# Side-chain swaps in a nanobody against an Enterococcus RpiR-type protein

The target was an HTH rpiR-type domain-containing protein from Enterococcus, possibly a single domain of it: MIFQQLEDITKFTFQEQAIAQFITEHPDRLIDLSAKDLANKSFTSPATVVRFCKKLGFKGYPDFQLKYVKEYTKKYERKNLLLSPDLSSIEVSSYVSAVYADTIQETKDLLNKDTLNRVINLLCHAPKIDFYASDINFPRVQSACLKLNNLNIHAQAFNSLNEFYISSSGAANAISFVISHSGKNQTMIDIAYKLRKSNRKTIAITSFLEKDLSLVCNESFYLYFSSNESFSAIQYGLSLEYILDTIYSCLVLKKSK

The starting binder was a nanobody (VHH) of 125 residues: EVQLVESGGGVVQPGGSLRLSCAASGFTFSKNRMYWYRQAAGIERELIASIYPDGFANYVDSVKGRFTISRDNSENTMYLQMNSLRAEDTGLYYCAKTKSDSGSYSSGSYSSYYWGQGTLVTVSS

Predicted structure:
Amino acid sequence: MIFQQLEDITKFTFQEQAIAQFITEHPDRLIDLSAKDLANKSFTSPATVVRFCKKLGFKGYPDFQLKYVKEYTKKYERKNLLLSPDLSSIEVSSYVSAVYADTIQETKDLLNKDTLNRVINLLCHAPKIDFYASDINFPRVQSACLKLNNLNIHAQAFNSLNEFYISSSGAANAISFVISHSGKNQTMIDIAYKLRKSNRKTIAITSFLEKDLSLVCNESFYLYFSSNESFSAIQYGLSLEYILDTIYSCLVLKKSK
Amino acid sequence: EVQLVESGGGVVQPGGSLRLSCAASGFTFSKNRMYWYRQAAGIERELIASIYPDGFANYVDSVKGRFTISRDNSENTMYLQMNSLRAEDTGLYYCAKTKSDSGSYSSGSYSSYYWGQGTLVTVSS
Repeated sequence: MIFQQLEDITKFTFQEQAIAQFITEHPDRLIDLSAKDLANKSFTSPATVVRFCKKLGFKGYPDFQLKYVKEYTKKYERKNLLLSPDLSSIEVSSYVSAVYADTIQETKDLLNKDTLNRVINLLCHAPKIDFYASDINFPRVQSACLKLNNLNIHAQAFNSLNEFYISSSGAANAISFVISHSGKNQTMIDIAYKLRKSNRKTIAITSFLEKDLSLVCNESFYLYFSSNESFSAIQYGLSLEYILDTIYSCLVLKKSK
Repeated sequence: EVQLVESGGGVVQPGGSLRLSCAASGFTFSKNRMYWYRQAAGIERELIASIYPDGFANYVDSVKGRFTISRDNSENTMYLQMNSLRAEDTGLYYCAKTKSDSGSYSSGSYSSYYWGQGTLVTVSS
């Protein structure tokens, strides 16, 4: 988020661009710099540095610095560990723990409150819930179905297109989830299209960056993962489990009378 | 050879209308889902609408109610009717299709697009 704000130079004066450029060119140096130090290195004033931080939505330089260092440290810790073939088994365990914490927090930040409320309301009135997923995502939705079945909610998982089922059961009023972490799985996109053509309420769980699946569906939840990292399967897998467990837990509360 | 040629861009005042066209050749247009993207200066291309062979159309929220995507399968042409135009609609408008022509399910296939050259829409007083 902060790195993205620094990229939008159209909002900055000449002096503010100098501050943003120094930070972008020396991303590791901000941790050690006071507002005065940053001003000196960017050839501006401490007052300009404070106004820059406030323009970005922070209370001042200490607030900006703290949040920047948290975002930077999180980014560099993950990349450094991924690029080190010398990690011991216990260090790999610590890396996986850090990946889990980051993935949960980022997935939580992608949850839209209004979307979640609308989906939970749909599910509370649905006679059944269908899940469509392939490959590594399919066992995860099967597990979600088992949890829902323990609440006496009819839930079923499919790993392929079944046009007969989709078309011939049109009176069932099922709520259907379609899962594609990449957003590019053509089979899942085709399933979503067929569901929508049959007037089924369809909910995507997919990539934020790829809109093909979410465009077709009525509602969307977004997964967090980095496609450029060695452990992306852990990330989108955990992100999916977090979303499904959030939905399950909401339904537990609705059904706990 | 797949070719997509956009036309109909121009300068228009806020609140005005434009109709974009995309002439398609080199593939079976009537069997392919078609897309409109736009690109504002300094921003990556964004998907704005798509239309299936049967006319099932989908829109992002920022254009819903203002833009209408349509197609004429006999003329291999897709259209974008843009009404109630705003300054933020300014940009280069592209038509697109995926490189997957067959309609067969190909698990694990990397999806990418054929693009037109774009047509410029400018909304300014």

All structures and binding effects described here were predicted by computation, and none was measured in a laboratory. Residues are numbered sequentially along each chain, without an antibody numbering scheme.

## The site

The site was largely helical, with hydrophobic and charged side chains close together. At the start, the binder's second complementarity-determining loop, CDR2, made most of the contacts. Its Tyr52 and Phe56 lay against target Tyr193, and Phe56 also met target Arg196. Binder Asp54 formed a hydrogen bond to target Tyr193 and a salt bridge with Lys197, while binder Asn58 rested on target Leu215 and Val216. Elsewhere, framework Leu47 contacted target Lys211 and Leu215, and Tyr105 of CDR3 reached target Thr187.

Each design was made from the best one so far, called the reference, and compared with it. All swaps were in the binder.

## Design 1: glutamate in place of Asp54

Glutamate in place of Asp54, in CDR2, was predicted to destabilize the complex severely. The aspartate had engaged both Tyr193 and Lys197 of the target, whereas the glutamate variant could not be placed with confidence. The swap kept the negative charge and added just one methylene group, which suggests that the position of the carboxylate mattered. The starting design remained the reference.

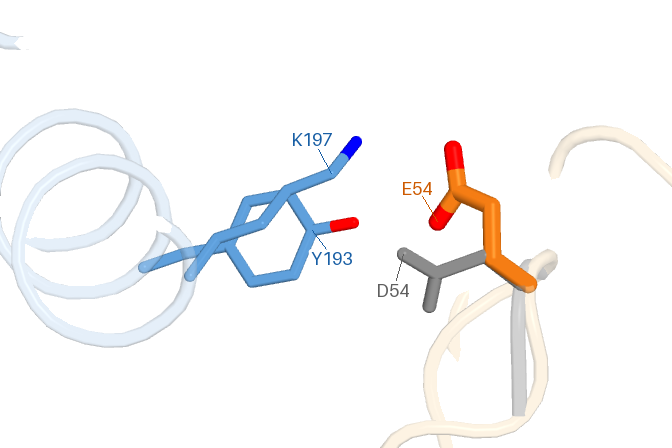
Glutamate in place of Asp54, overlaid on the earlier pose near target Tyr193 and Lys197, with the old side chain gray, the new one orange and target residues blue. Here and below, any dashes link polar atoms that lie close in one sampled model; the discussion ignores those that don't recur across predictions.

## Design 2: leucine in place of Ser50

Leucine in place of Ser50, also in CDR2, was predicted to be highly damaging. The serine had only grazed target Leu215, and with leucine no reliable binding arrangement emerged. Two leucines can pack well together, but only if there is room, and the larger side chain may have crowded the interface or its own neighbours. Serine was retained.

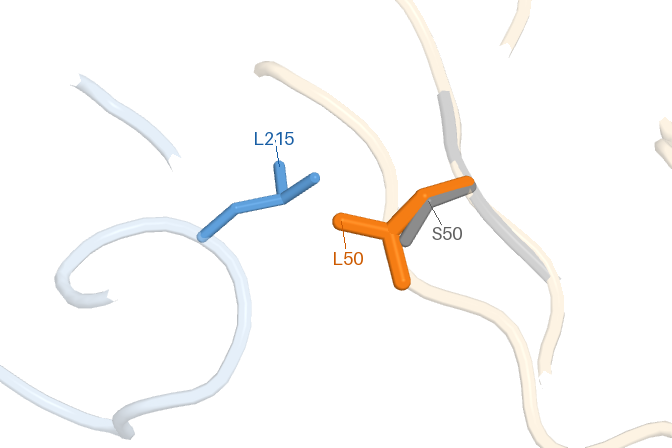
Leucine in place of Ser50, overlaid on the earlier pose beside target Leu215.

## Design 3: serine in place of Asp101, aspartate in place of Tyr110

Two CDR3 swaps, serine in place of Asp101 and aspartate in place of Tyr110, were predicted to be tolerated, with no clear gain. Asp101 had lacked a steady partner, and Ser101 only brushed target Asp190. Asp110 settled against target Lys184, which the tyrosine had scarcely reached, and the binder shifted on the target. An acid beside a lysine looks attractive, but exposed charges are already well solvated and may gain little by meeting. The reference did not change.

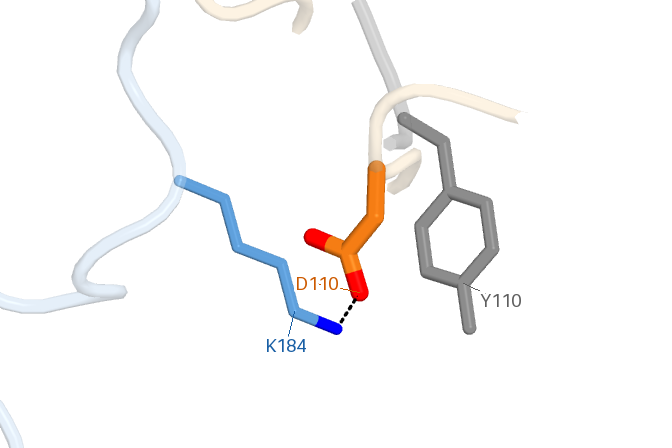
Aspartate in place of Tyr110, with target Lys184.

## Design 4: tryptophan in place of Tyr52, aspartate in place of Tyr110

Tryptophan in place of Tyr52, combined with aspartate in place of Tyr110, was predicted to stabilize the complex. Where Tyr52 had lain against target Tyr193, the broader indole ring reached Ile189 as well. Asp110 again met target Lys184 and this time hydrogen-bonded to Ser182. The binder shifted, and its Leu47 lost contact with target Lys211.

Wider hydrophobic coverage was a plausible source of the gain, although this design alone could not divide the credit between the swaps. Both were carried into the new reference.

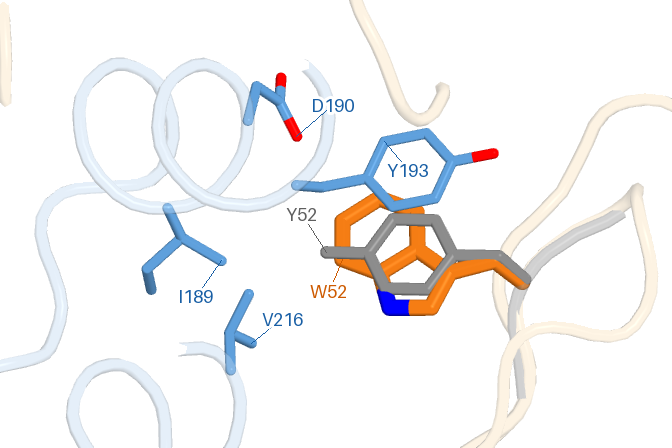
Tryptophan in place of Tyr52, with the old binder overlaid on the new pose near target Ile189, Asp190, Tyr193 and Val216.

## Design 5: glutamate in place of Asp101, valine in place of Ser102

The CDR3 pair of glutamate in place of Asp101 and valine in place of Ser102 was predicted to be advantageous. The contacts did not explain why. Position 101 had no steady target partner before or after, and position 102 stayed at the fringe of target Asp190. Valine's branched side chain restricts the backbone, so an effect on loop shape was possible but unproven. Both swaps joined the reference.

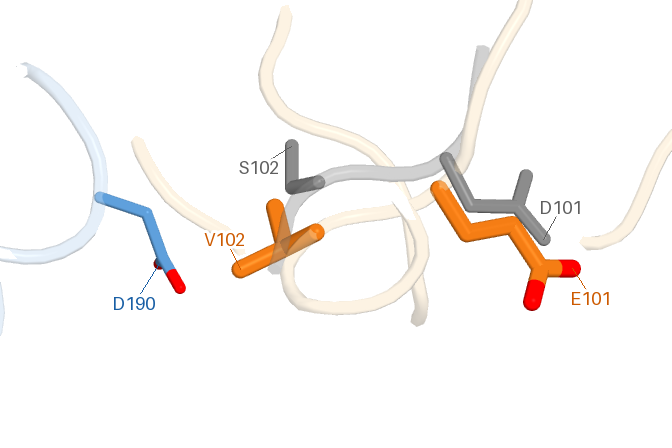
Valine in place of Ser102 and glutamate in place of Asp101, with target Asp190.

## Design 6: tyrosine in place of Trp52

Restoring tyrosine in place of Trp52 was predicted to destabilize the complex. The smaller ring kept target Tyr193 but gave up Ile189. Because nothing else was swapped, this design isolated position 52 and supported the inference that tryptophan helped by spanning both residues. Trp52 stayed.

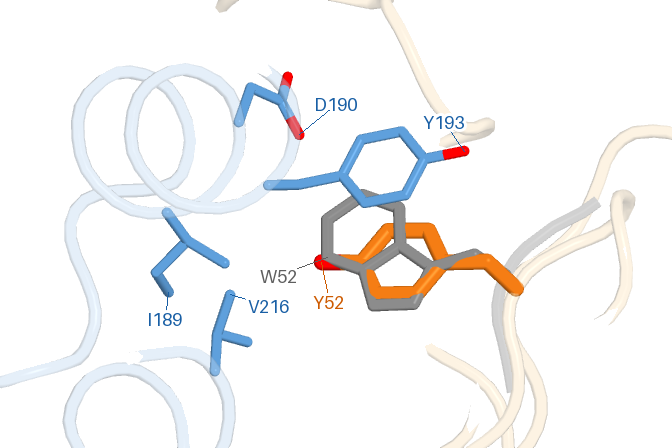
Tyrosine in place of Trp52, among target Ile189, Asp190, Tyr193 and Val216.

## Design 7: threonine in place of Ser109

Threonine in place of Ser109, in CDR3, was predicted to be essentially neutral. Both side chains made only glancing contact with the target's Lys184, Asn185 and Gln186. The added methyl group apparently found neither a pocket nor an obstacle, and the swap was not kept.

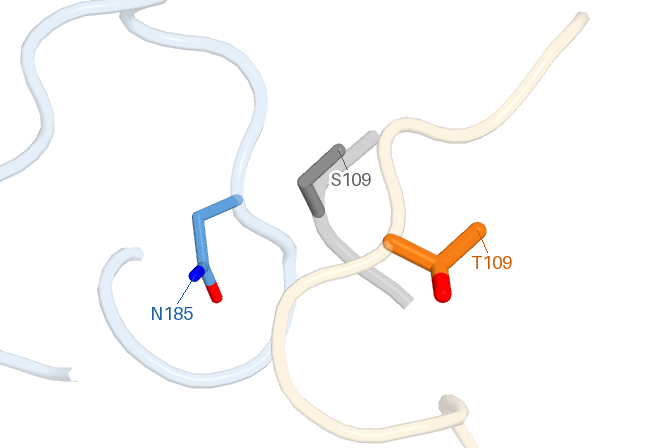
Threonine in place of Ser109, beside target Asn185.

## Design 8: tyrosine in place of both Trp52 and Ser109

With tyrosine in place of both Trp52 and Ser109, the complex was predicted to be strongly destabilized. Position 52 again lost target Ile189. Tyr109 reached a new partner, target Asp135, lying against it and forming a hydrogen bond. Meanwhile, binder Leu47 lost its packing against target Asp212, as did binder Ser111 against target Gln186. A new hydrogen bond evidently did not offset the losses elsewhere, and both swaps were discarded.

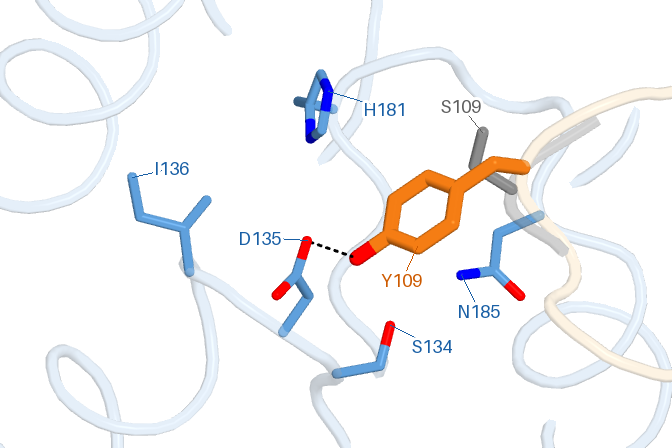
Tyrosine in place of Ser109, with target Ser134, Asp135, Ile136, His181 and Asn185.

## Design 9: isoleucine in place of Trp52, asparagine in place of Thr98

Isoleucine in place of Trp52, together with asparagine in place of Thr98 in CDR3, was predicted to be very damaging. In the reference, Trp52 covered target Ile189 and Tyr193, while Thr98 just reached target Gln186. The variant had no dependable fit and was dropped. Isoleucine is hydrophobic but lacks a broad, flat face, which may have mattered, though the asparagine could also have contributed.

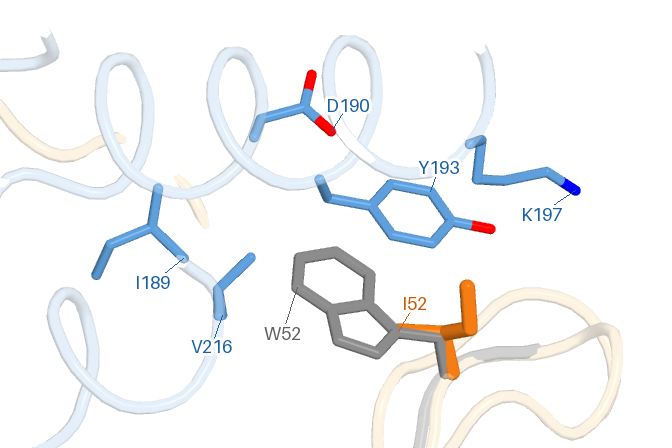
Isoleucine in place of Trp52, overlaid on the earlier pose near target Ile189, Asp190, Tyr193, Lys197 and Val216.

## Design 10: tyrosine in place of Trp52, phenylalanine in place of Thr98

A large destabilization was predicted for tyrosine in place of Trp52 with phenylalanine in place of Thr98. No trustworthy arrangement remained to compare with the old contacts. Tyr52 alone had still allowed the binder to be placed in design 6, so the phenylalanine probably added harm. The threonine's marginal contact with target Gln186 need not have meant there was room for a ring. The reference stood.

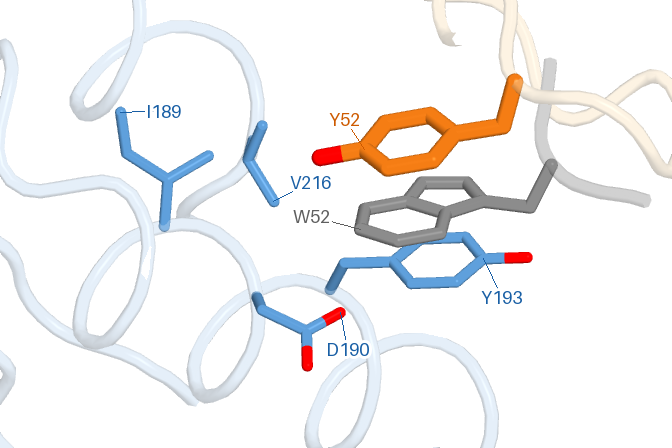
Tyrosine in place of Trp52, shown with target Ile189, Asp190, Tyr193 and Val216.

## Design 11: glycine in place of Arg33, threonine in place of Tyr105

Glycine in place of Arg33 in CDR1, with threonine in place of Tyr105 in CDR3, was predicted to be severely damaging. In the reference, Arg33 formed a salt bridge with target Asp212, and Tyr105 lay across target Gln186 and Asp190. Without the charge and the ring, the binder could not be positioned reliably. Either loss might have been responsible, and neither swap was kept.

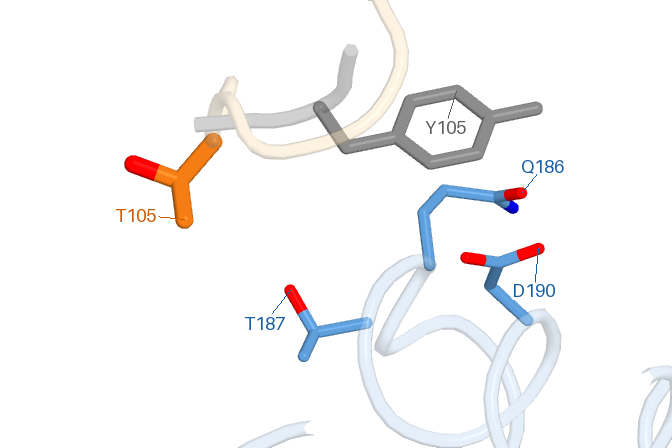
Threonine in place of Tyr105, overlaid on the earlier pose near target Gln186, Thr187 and Asp190.

## Design 12: methionine in place of Arg33

On its own, methionine in place of Arg33 was predicted to destabilize the complex greatly. Methionine is long and flexible but cannot form a salt bridge with target Asp212, and again no convincing complex emerged. This pointed to arginine's charged tip as the important feature. Arg33 was retained.

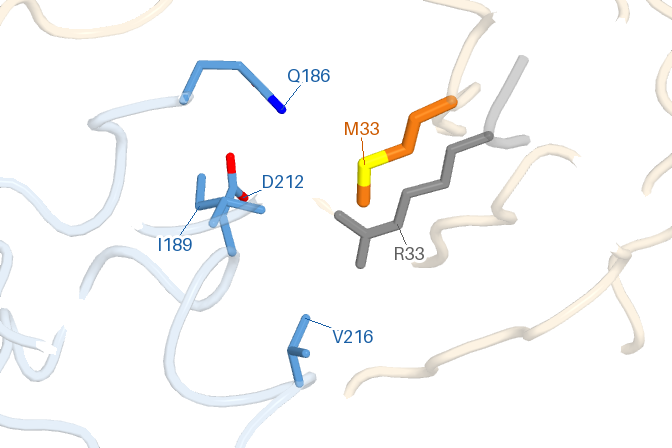
Methionine in place of Arg33, with target Gln186, Ile189, Asp212 and Val216.

## Design 13: tyrosine in place of Trp52, serine in place of Asn58

Tyrosine in place of Trp52 and serine in place of Asn58, both in CDR2, were together predicted to be damaging. Position 52 once more lost target Ile189. Ser58 preserved the asparagine's contact with target Leu215, including a hydrogen bond to its backbone, but fell short of Val216. Since Tyr52 was already unfavorable alone, the serine's own effect remained unclear. The reference was unchanged.

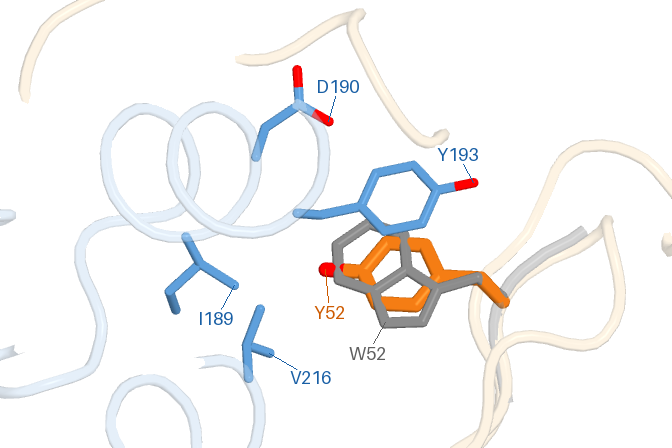
Tyrosine in place of Trp52, near target Ile189, Asp190, Tyr193 and Val216.

## Design 14: tyrosine in place of Ser100

Tyrosine in place of Ser100, in CDR3, was predicted to stabilize the complex. The serine had made no lasting target contact. The tyrosine lay against target Gln186, Thr187 and Asp190 and hydrogen-bonded to Asp190, so a ring bearing a hydroxyl seemed well suited to this polar stretch of helix.

Binder Trp52 also gained contact with target Asp190, and binder Tyr105 with target Leu161. In exchange, binder Leu47 left target Asp212, and binder Ser111 lost a hydrogen bond to target Gln186. This design became the reference.

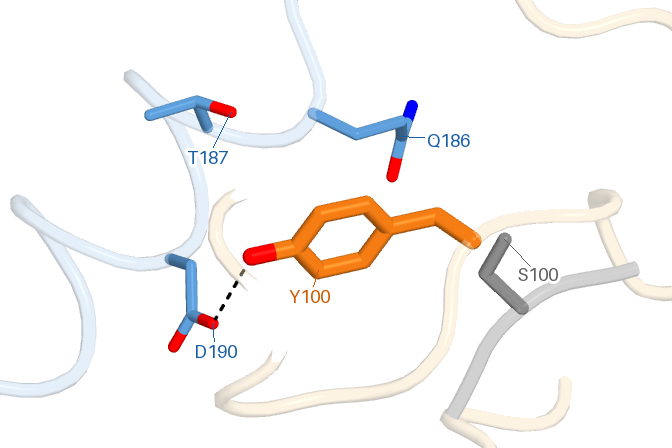
Tyrosine in place of Ser100, with target Gln186, Thr187 and Asp190.

## Design 15: tyrosine in place of Trp52

In this new background, tyrosine in place of Trp52 was predicted to be highly damaging. It kept target Tyr193 and Val216 but lost Ile189 and Asp190. Binder Tyr100 also lost target Thr187 and Asp190, hydrogen bond included. New contacts from binder Leu47 to target Lys211 and from binder Tyr113 to target Asp212 did not compensate. The penalty exceeded that in design 6, suggesting that Trp52 helped hold Tyr100 against the target. Tryptophan was kept.

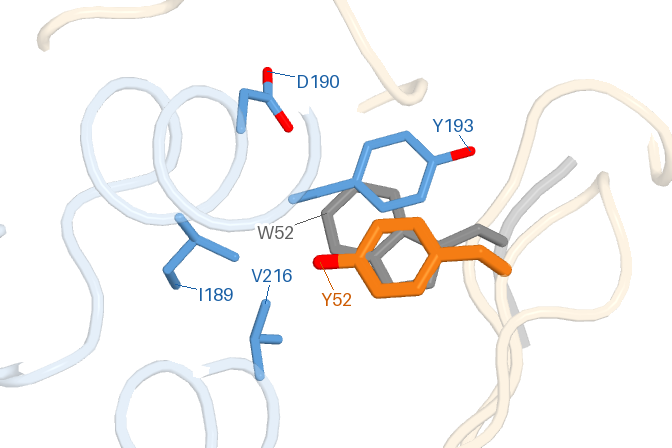
Tyrosine in place of Trp52, alongside target Ile189, Asp190, Tyr193 and Val216.

## Design 16: glutamine in place of Asp54

Glutamine in place of Asp54 was predicted to destabilize the complex sharply. Asp54 had rested against target Tyr193, hydrogen-bonded to it and paired with Lys197, whereas the variant gave no credible arrangement. Glutamine removed the charge, but glutamate had kept it in design 1 and also fared badly, so their shared extra length was a likely problem. Asp54 remained.

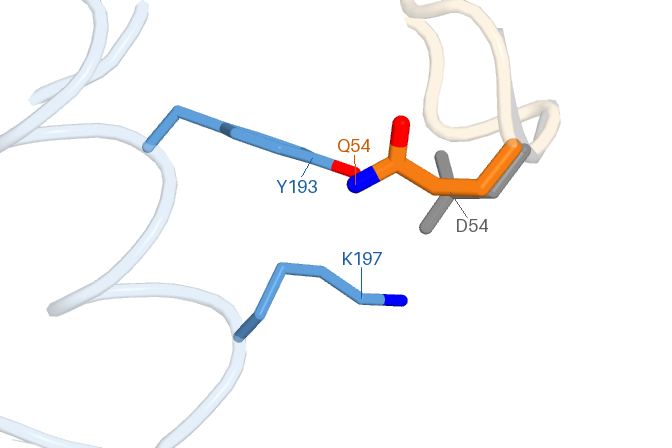
Glutamine in place of Asp54, overlaid on the earlier pose near target Tyr193 and Lys197.

## The resulting binder

Design 14 was the best overall: EVQLVESGGGVVQPGGSLRLSCAASGFTFSKNRMYWYRQAAGIERELIASIWPDGFANYVDSVKGRFTISRDNSENTMYLQMNSLRAEDTGLYYCAKTKYEVGSYSSGSDSSYYWGQGTLVTVSS

It carried tryptophan in place of Tyr52, tyrosine in place of Ser100, glutamate in place of Asp101, valine in place of Ser102 and aspartate in place of Tyr110. Together these swaps were predicted to be highly advantageous relative to the start, although confidence in the modelled interface was only moderate.

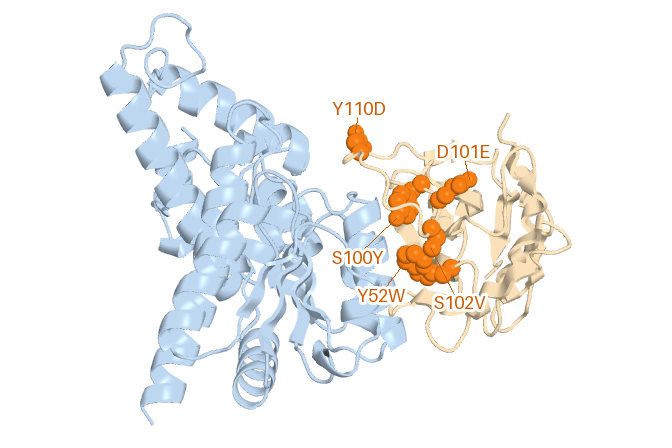
The whole final complex, with the target pale blue, the binder pale orange and the side chains that differ from the start as orange spheres.

## What this target wants from a binder

The predictions favored a broad aromatic side chain at binder position 52, where tryptophan spanned target Ile189, Asp190, Tyr193 and Val216. They also favored two charge pairs: the short acid Asp54 with target Lys197, and Arg33 with target Asp212. Tyrosine at binder position 100 extended the interface over target Gln186, Thr187 and Asp190.

Other contacts filled out the final model, though their individual value was not isolated. Binder Phe56 and Val102 met target Tyr193, binder Tyr35 hydrogen-bonded to target Asp212, and binder Leu47, Asn58 and Val60 gathered around target Leu215. In CDR3, Tyr105 covered target Leu161, Thr187 and Asp190, while the backbones of Gly103 and Ser106 hydrogen-bonded to target Asp190 and Thr187, respectively.

The predictions argued against shrinking binder position 52, lengthening position 54, removing the charge at 33, or adding bulk at 50 and probably at 98. Added size was favored where it reached more target surface while leaving the central aromatic packing and both salt bridges intact.